# Nanobody variants against a fungal TUDOR domain

An aspartate on one of the target's strands, with a second on a nearby loop, gave this site a distinctive acidic patch. The target was the hypervirulence associated protein TUDOR domain-containing protein from Dikarya, possibly just one domain of it, and the binder was a 118-residue nanobody. All structures and outcomes described here were predictions from a structural model, unverified by measurement.

Target sequence: MCDNKVTDKHENVINPGDYVGTKIRGGMHEGHVEEIIMDQKRAEEVAVKNPPKVRFKNKNGKMVAHNPSTLEINDTQ

Starting nanobody: EVQLLESGGGEVQPGGSLRLSCAASGFNFDGARLRWYRQAPGKQREWVSTILYDGTAYYAESVKGRFTISRDNAKNTLYLQMSSLRAEDTAVYYCARRNKDLGGRPVWGQGTLVTVKP

The two are predicted to dock like this:
Amino acid sequence: MCDNKVTDKHENVINPGDYVGTKIRGGMHEGHVEEIIMDQKRAEEVAVKNPPKVRFKNKNGKMVAHNPSTLEINDTQ
Amino acid sequence: EVQLLESGGGEVQPGGSLRLSCAASGFNFDGARLRWYRQAPGKQREWVSTILYDGTAYYAESVKGRFTISRDNAKNTLYLQMSSLRAEDTAVYYCARRNKDLGGRPVWGQGTLVTVKP
Repeated sequence: MCDNKVTDKHENVINPGDYVGTKIRGGMHEGHVEEIIMDQKRAEEVAVKNPPKVRFKNKNGKMVAHNPSTLEINDTQ
Repeated sequence: EVQLLESGGGEVQPGGSLRLSCAASGFNFDGARLRWYRQAPGKQREWVSTILYDGTAYYAESVKGRFTISRDNAKNTLYLQMSSLRAEDTAVYYCARRNKDLGGRPVWGQGTLVTVKP
């Protein structure tokens, strides 16, 4: 991860290990942030588009990636 | 009320090691995600490391391989073992947790100063 910061919809800085979530059609994607994708080369390696993206494993075990501004940090307690 | 008290800072030569501690109270420590941040003179505070309740740890690239975060739930204490210290590691180090009443913004301790002599 480089020095660039990304923020959630409430302007909170997102870091690896934070618990994030977003509503999707039919439910919610949520999980612990594993990686923040900032550059195009890394985005191509993990098959995501239009960095920056926040990459995390959803509850069903699948890796997902979302725009930072669509996420909400939800790691209370 | 939440209390976070950092200690263990000091002066150290390049290549040296220090272990920081953070005594915590006022919340369910065992279930909390805990974090270290640091702030160098004239810079913004930056994230250093996070540890989950099960011991899973995450690190900023600038410290990966040199710093180790750990927790002792019996003592409500968070640790940061720092090794191979460099001048750019000079900063006030803070332990932190997110506070839901602040929209998830970190709540900090008072900090402990680490100075790595050039």

Numbering is sequential along each chain and follows no antibody scheme. Target residues are labelled as such, and all others are the binder's.

At the start, Arg35 in CDR1 and Arg98 in CDR3 each formed salt bridges with target Asp18 and Asp75. Framework Trp47 rested on target Asn15 and Pro16, while Leu52 and Tyr58 in CDR2 covered target His32, Pro16 and Gly17. Each design was made from, and compared with, the best one so far, called the parent sequence.

## Design 1: Arg33Tyr and Gly103Thr

The Arg33Tyr/Gly103Thr variant was expected to bind on par with the parent sequence, which stayed in place. In CDR1, Tyr33 lay against target His32 and Asp75 as arginine had, adding a hydrogen bond to that histidine. In CDR3, Thr103 lost glycine's backbone hydrogen bond to target Asn12. The changes may have cancelled, or neither mattered much.

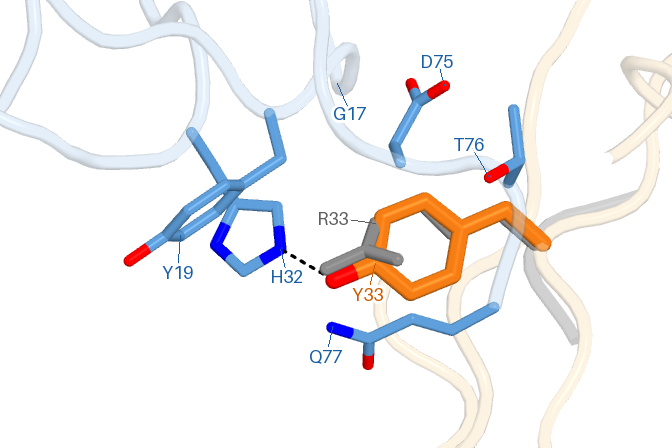
Arg33Tyr near target His32 and Asp75, with the old side chain gray, the new one orange and target residues blue. In every panel, a dashed line is a polar contact in that particular model; the text counts only contacts that most of the models share.

## Design 2: Tyr58Leu and Gly104Gln

Basically, Tyr58Leu with Gly104Gln pushed predicted binding downward, and both were dropped. Tyr58 had covered target Pro16 and Gly17, while Gly104 in CDR3 had only grazed target Asn12. The variant could not be placed reliably, so its contacts were unknown. Aromatic rings stack well on proline, making the lost ring a plausible cause.

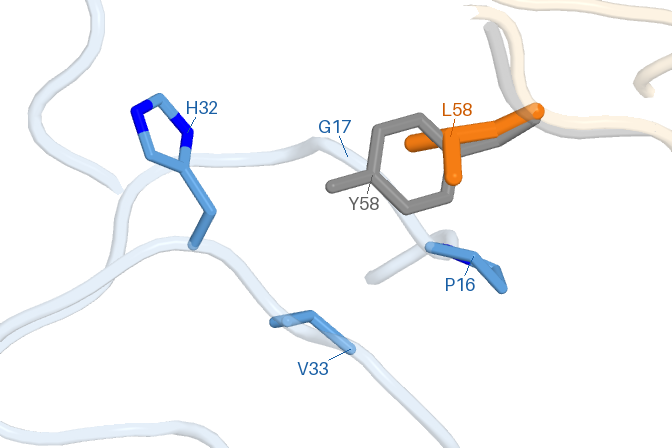
Tyr58Leu laid onto the parent's pose, beside target Pro16 and Gly17.

## Design 3: Leu52Asn and Arg105Ala

In our computational screen, Leu52Asn with Arg105Ala was predicted to weaken binding greatly. Leu52 had leaned on target His32, and Arg105 in CDR3 had brushed target Asn12. No dependable pose emerged to explain the drop, although polar asparagine would be a poor substitute for leucine's greasy surface. Neither edit was kept.

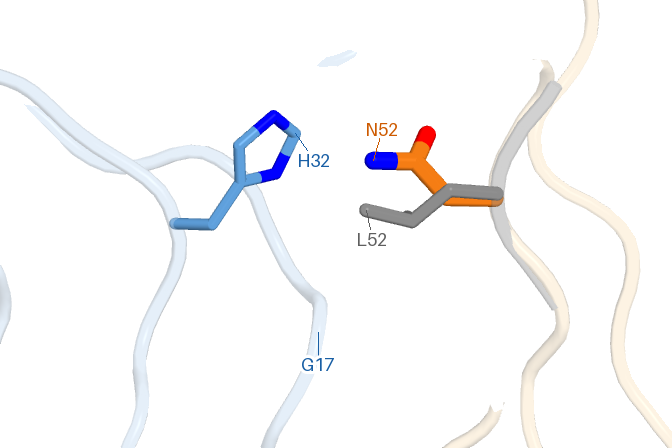
Leu52Asn superimposed on the parent's pose, with target Gly17 and His32.

## Design 4: Arg33Ser and Tyr58Leu

The Arg33Ser/Tyr58Leu variant was expected to bind more weakly than the parent sequence and was set aside. Ser33 lost arginine's contacts with target His32 and Asp75 and only skimmed target Gln77. Leu58 left target Pro16, making faint contact with target Gly17 and Val33. The binder shifted, separating Trp47 from target Asn15 and Lys100 from target Thr76. The smaller side chains probably left too little surface to hold the pose.

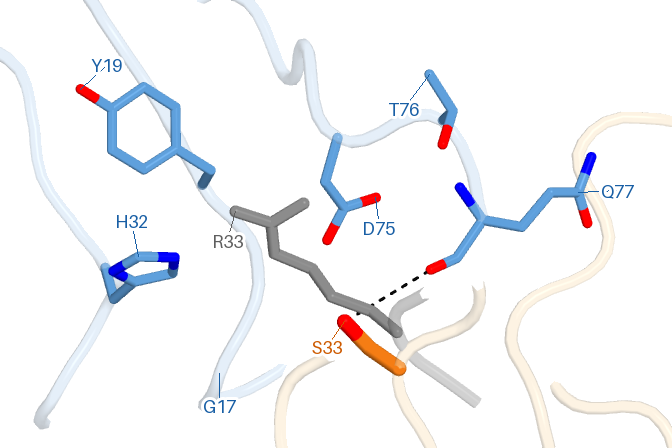
Arg33Ser with target His32, Asp75 and Gln77.

## Design 5: Arg35Tyr and Arg98Gly

Basically, Arg35Tyr with Arg98Gly left predicted binding about where it was, so the parent sequence stood. Yet both arginines' salt bridges to target Asp18 and Asp75 were gone, and Gly98 hardly reached the target. In their place, Tyr35 hydrogen-bonded to target Asp18, Arg33 settled against that same aspartate, and Asn99 gained a backbone hydrogen bond to target Asp75. These replacements may have compensated.

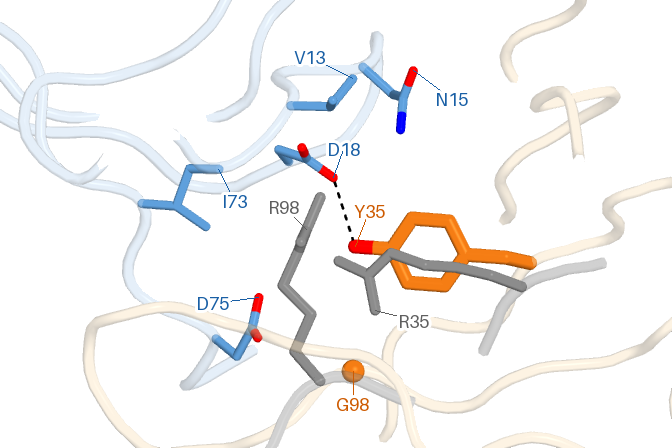
Arg98Gly and Arg35Tyr around target Asp18 and Asp75.

## Design 6: Leu52Gln and Tyr58Ile

In our screen, Leu52Gln with Tyr58Ile was predicted to weaken binding, and the pair was discarded. The original CDR2 side chains had covered target His32, Pro16 and Gly17, but the variant's pose was too uncertain to read. As in earlier designs, a polar residue at 52 or an aliphatic one at 58 may have fitted this surface poorly.

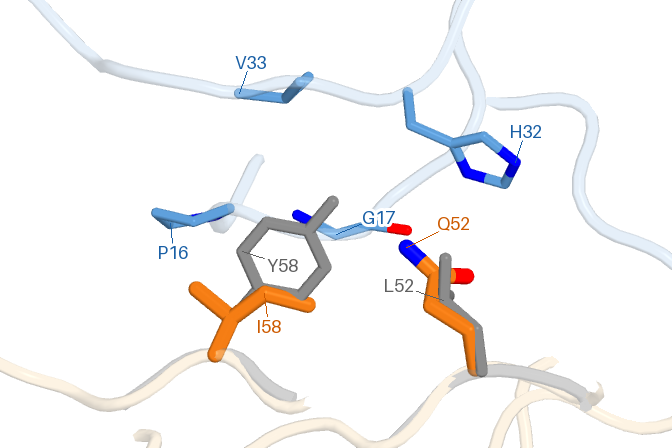
Tyr58Ile and Leu52Gln laid onto the parent's pose, near target Pro16, Gly17 and His32.

## Design 7: Arg98Lys and Gly104Asn

The Arg98Lys/Gly104Asn variant was expected to bind more strongly, and it became the parent sequence. Lys98 kept the hydrogen bond to the target Val13 backbone and the salt bridge to target Asp18, but lost the bridge to target Asp75. Where glycine had offered almost nothing, Asn104 nestled against target Ile73 and hydrogen-bonded to the backbone of target Ile73 and Asp75. An amide suits exposed backbone, so this looked the likelier source of the gain, though neither edit was tested alone.

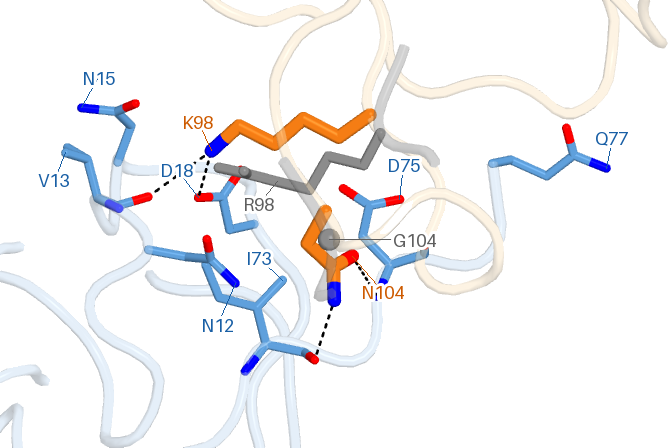
Arg98Lys and Gly104Asn with target Val13, Asp18, Ile73 and Asp75.

## Design 8: Gly103His and Asn104His

Basically, Gly103His with Asn104His pushed predicted binding sharply downward, and neither was retained. His103 lost the backbone hydrogen bond to target Asn12. His104 touched target Ile73 and Asp75 without asparagine's hydrogen bonds, and a backbone bond between Lys100 and target Asp75 also disappeared. Two adjacent rings may have kept CDR3 from seating closely.

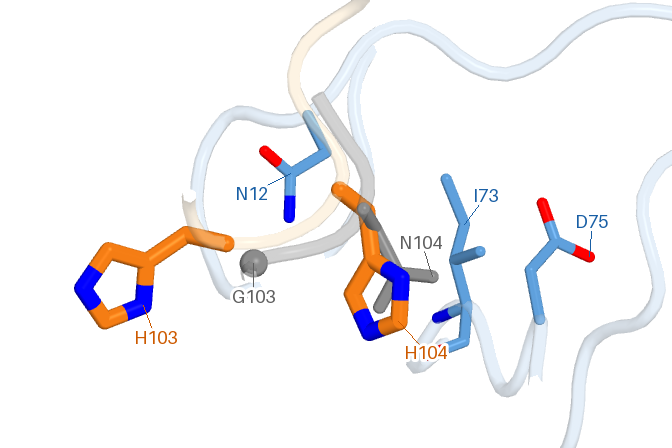
Asn104His and Gly103His beside target Asn12, Ile73 and Asp75.

## Design 9: Arg33Ile and Thr50Ser

In our computational screen, Arg33Ile with Thr50Ser was predicted to strengthen binding, and both were carried forward. Arg33 had hydrogen-bonded to target His32 and formed a salt bridge with target Asp75, whereas Ile33 simply fitted against target Asp18 and His32. In CDR2, Ser50 preserved threonine's bond to the target Pro16 backbone while shedding contact with target Gly17. Lys98 gained a hydrogen bond to target Asn15. A more compact fit may have outweighed the lost charge pair.

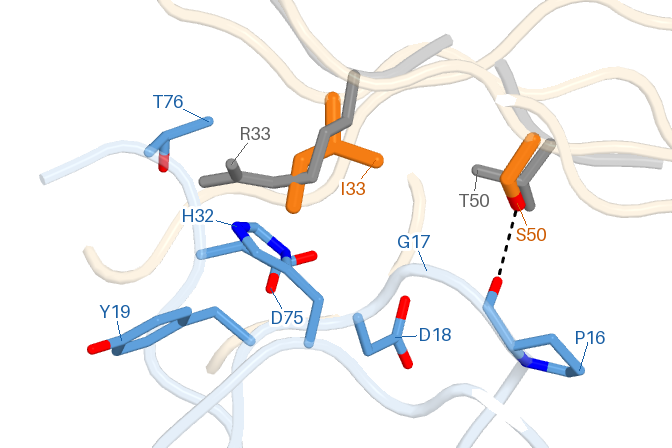
Arg33Ile and Thr50Ser with target Pro16, Asp18, His32 and Asp75.

## Design 10: Lys98Gln and Gly103Tyr

The Lys98Gln/Gly103Tyr variant was expected to bind far more weakly than the parent sequence and went no further. Neutral Gln98 still touched target Asp18 but lost that salt bridge and the hydrogen bonds to target Val13 and Asn15. Tyr103 traded a backbone bond for packing against target Asn12, Val13 and Ile73. The binder moved, breaking the Arg35 bridge to target Asp75 and pulling Asn104 off target Ile73. Either lost charge or added bulk could have been responsible.

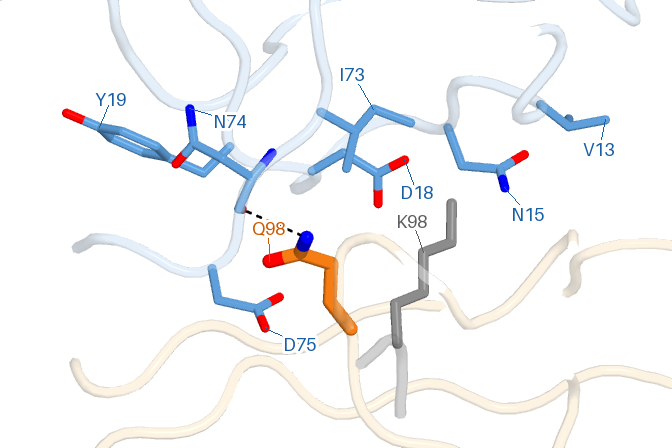
Lys98Gln among target Val13, Asn15, Asp18 and Asp75.

## Design 11: Ile33Arg and Asn104Gly

Basically, Ile33Arg with Asn104Gly pushed predicted binding downward, so Ile33 and Asn104 stayed. Arg33 recovered its hydrogen bond to target His32 and salt bridge to target Asp75, while Gly104 lost both packing and the backbone bond at target Ile73. The restored salt bridge apparently could not make up for what was removed.

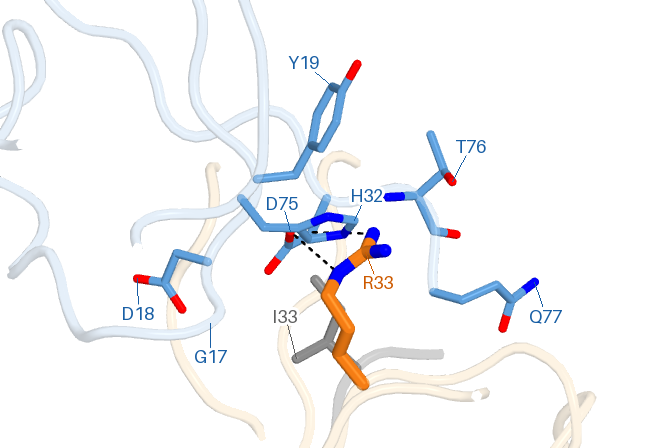
Ile33Arg near target Asp18, His32 and Asp75.

## Design 12: Tyr58Phe and Lys98Arg

In our screen, Tyr58Phe with Lys98Arg was predicted to strengthen binding, giving a new parent sequence. Phe58 remained on target Pro16 and Gly17 but let go of target Glu34, suggesting that the hydroxyl was dispensable. Arg98 kept lysine's bonds to target Val13 and Asp18, lost the one to target Asn15, and reached target Ile73. Elsewhere, Ile33 met target Asp75, and Arg105 engaged target Asn12 and the target His10 backbone. The gain may have been spread across these contacts.

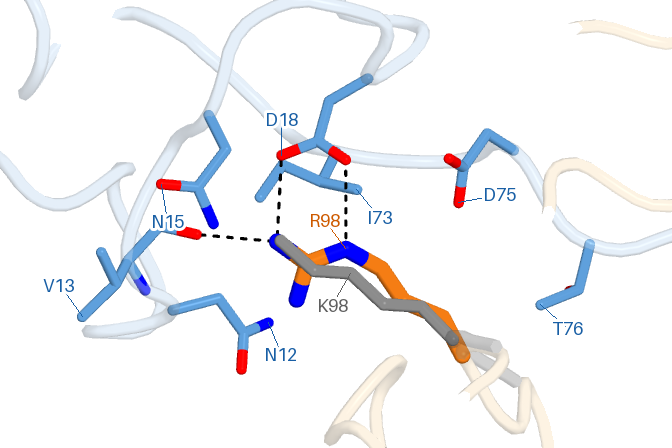
Lys98Arg with target Val13, Asp18, Ile73 and Asp75.

## Design 13: Arg98Phe and Gly103Gln

The Arg98Phe/Gly103Gln variant was expected to bind much more weakly and was rejected. Gln103 retained the backbone bond to target Asn12, but Phe98 put a nonpolar ring against target Asp18 and Asp75 with none of arginine's polar bonds. Burying carboxylates this way was probably costly. Framework Tyr37, Ser50 and Arg105 also lost hydrogen bonds to target Asn15, Pro16 and His10, respectively.

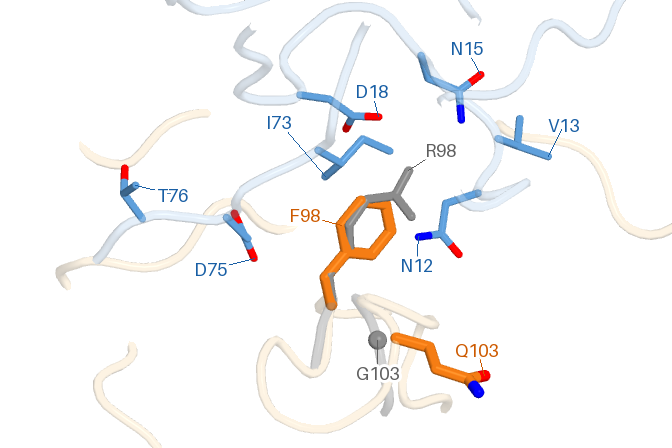
Arg98Phe and Gly103Gln near target Asn12, Asp18 and Asp75.

## Design 14: Arg35Asn and Arg97Gly

Basically, Arg35Asn with Arg97Gly drove predicted binding far downward, and the parent sequence remained. No trustworthy pose was obtained, but a short, neutral asparagine could not reproduce the Arg35 salt bridges to target Asp18 and Asp75. Arg97 had made no consistent target contact, though glycine there might have loosened the base of CDR3.

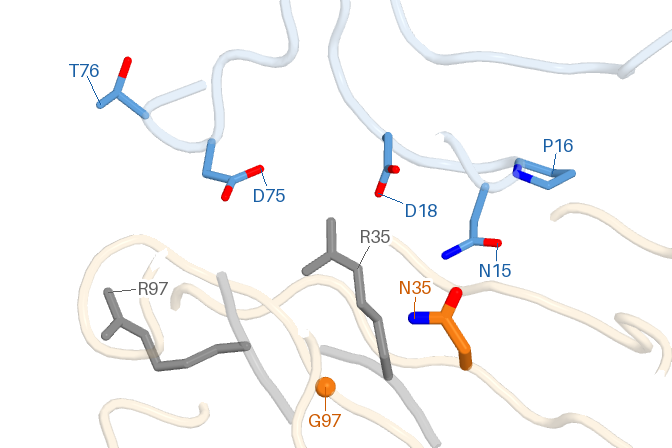
Arg35Asn and Arg97Gly with target Asp18 and Asp75.

## Design 15: Phe58Tyr and Asn104Leu

In our computational screen, Phe58Tyr with Asn104Leu was predicted to weaken binding greatly, so neither was adopted. Tyr58 kept the ring contacts and added a hydrogen bond to target Glu34, and Arg98 gained a bridge to target Asp75. Leu104 still touched target Ile73 but could not bond to its backbone. Tyr37, Gln44 and Ser50 also lost hydrogen bonds to target Asn15, Lys5 and Pro16. Together, these losses seemed to outweigh the gains.

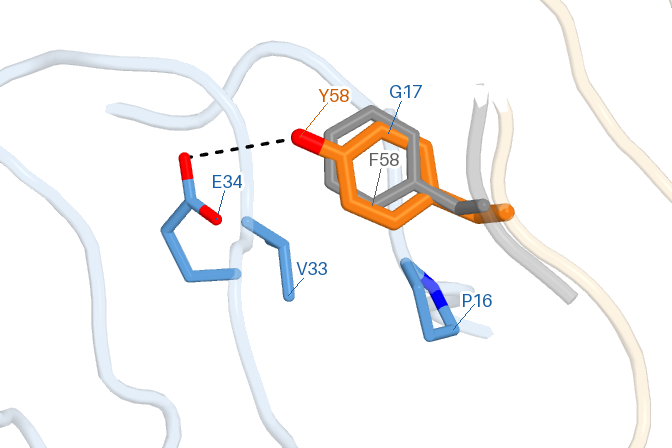
Phe58Tyr beside target Pro16, Gly17 and Glu34.

## Design 16: Lys100Asn and Arg105Lys

The Lys100Asn/Arg105Lys variant was expected to bind far more weakly and was dropped. In CDR3, Lys100 had rested on target Thr76 and Arg105 had hydrogen-bonded to target His10 and Asn12, but neither replacement held a lasting contact. The binder shifted, bringing Asn99 and Asp101 onto the target while Tyr37, Ser50 and Arg98 lost hydrogen bonds. Lysine kept the charge at 105 but perhaps could not mimic arginine's spread of donors.

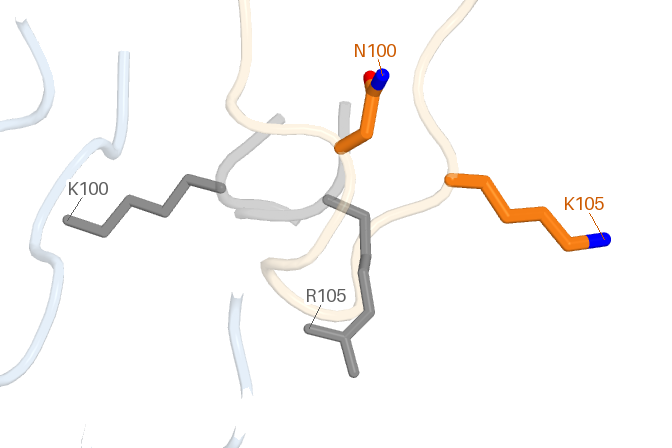
Arg105Lys and Lys100Asn, with the old binder laid onto the new pose and no target residue near enough to draw.

## Design 17: Gly31Leu and Arg98Ser

Basically, Gly31Leu with Arg98Ser pushed predicted binding steeply downward, and both were discarded. In CDR1, Leu31 lost even glycine's faint touch on target Gln77. Ser98 gave up the bonds to target Val13 and Asp18 and scarcely reached target Asp75. The pose moved, costing Ile33, Tyr37 and Lys100 a contact each. Unlike in design 5, no replacement bonds appeared, which may explain the different outcome.

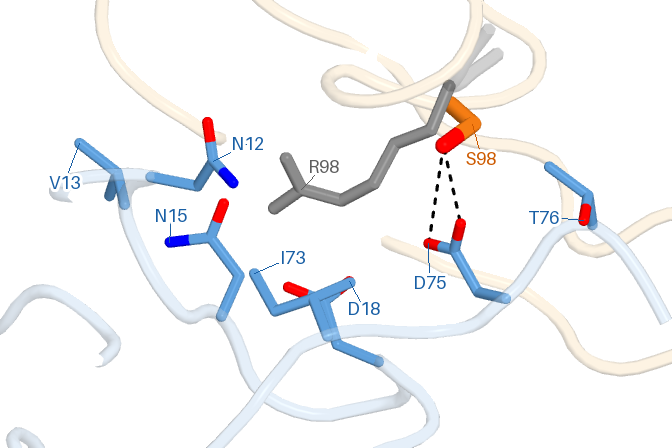
Arg98Ser with target Val13, Asp18 and Asp75.

## Design 18: Gly31Lys and Asn104Leu

In our screen, Gly31Lys with Asn104Leu was predicted to weaken binding, leaving the parent sequence unchanged. Lys31 made fuller contact with target Gln77, Leu104 lay against target Ile73 and Thr76, and Arg98 gained a bridge to target Asp75. However, position 104 lost its hydrogen bond, and Arg105 came away from target His10 and Asn12. Extra packing again seemed a poor trade for CDR3's hydrogen bonds.

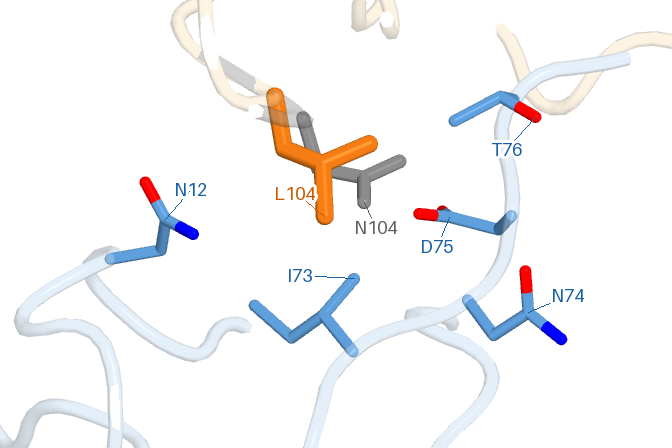
Asn104Leu near target Asn12, Ile73 and Thr76.

## Design 19: Arg35Gln and Ser50Val

The Arg35Gln/Ser50Val variant was expected to bind much more weakly and was not kept. Gln35 lost both salt bridges and only grazed target Asn15 and Asp18. Val50 had no hydroxyl to offer the target Pro16 backbone. Phe58 picked up target Glu34, but Arg105 lost its bond to target His10. Either missing polar anchor could have driven the decline.

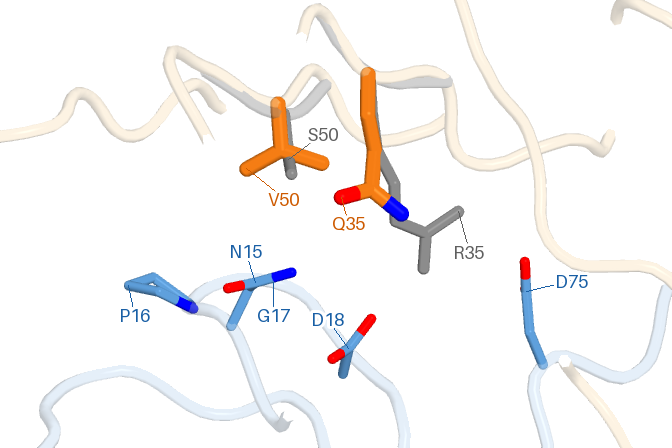
Arg35Gln and Ser50Val with target Pro16, Asp18 and Asp75.

## What this target wants from a binder

Design 12 was the best overall, with a confidently modelled interface and far better predicted binding than the start. Its net edits were Arg33Ile, Thr50Ser, Tyr58Phe and Gly104Asn.

Final nanobody: EVQLLESGGGEVQPGGSLRLSCAASGFNFDGAILRWYRQAPGKQREWVSSILYDGTAFYAESVKGRFTISRDNAKNTLYLQMSSLRAEDTAVYYCARRNKDLGNRPVWGQGTLVTVKP

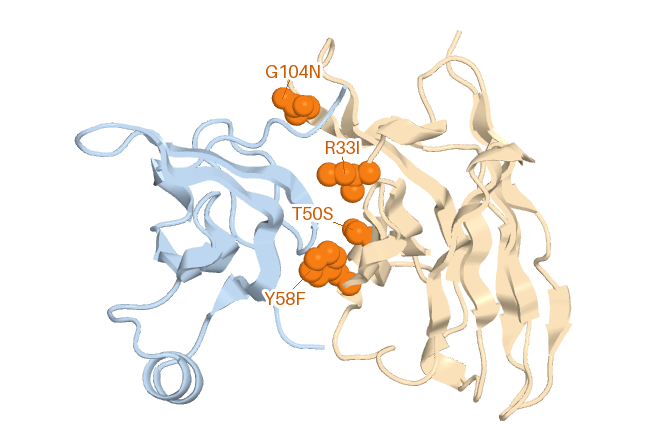
The whole final complex, with the target pale blue, the binder pale orange and side chains that differ from the start as orange spheres.

Because edits came in pairs, preferences at single positions remained inferences. The predictions favored arginines at 35 and 98 facing target Asp18 and Asp75. Lysine was workable at 98, and Tyr35 with Gly98 broke even in the starting background, so the patch seemed to need polar partners, whether charged or not. At 33, the favored designs carried a compact isoleucine against target His32.

Around target Pro16 and Gly17, the predictions favored an aromatic ring at 58, leucine at 52 and a small hydroxyl at 50, alongside the unedited framework contacts of Tyr37, Gln44 and Trp47. In CDR3, they favored Asn104 and Arg105 bonding to the backbone of target Ile73 and His10, with Gly103 beside target Asn12 and Lys100 on target Thr76.

They argued against aliphatic residues at 58, amides at 35 or 52, and neutral residues at 98 without replacement bonds. They also disfavored giving up hydrogen bonds to the target's backbone for bulk alone.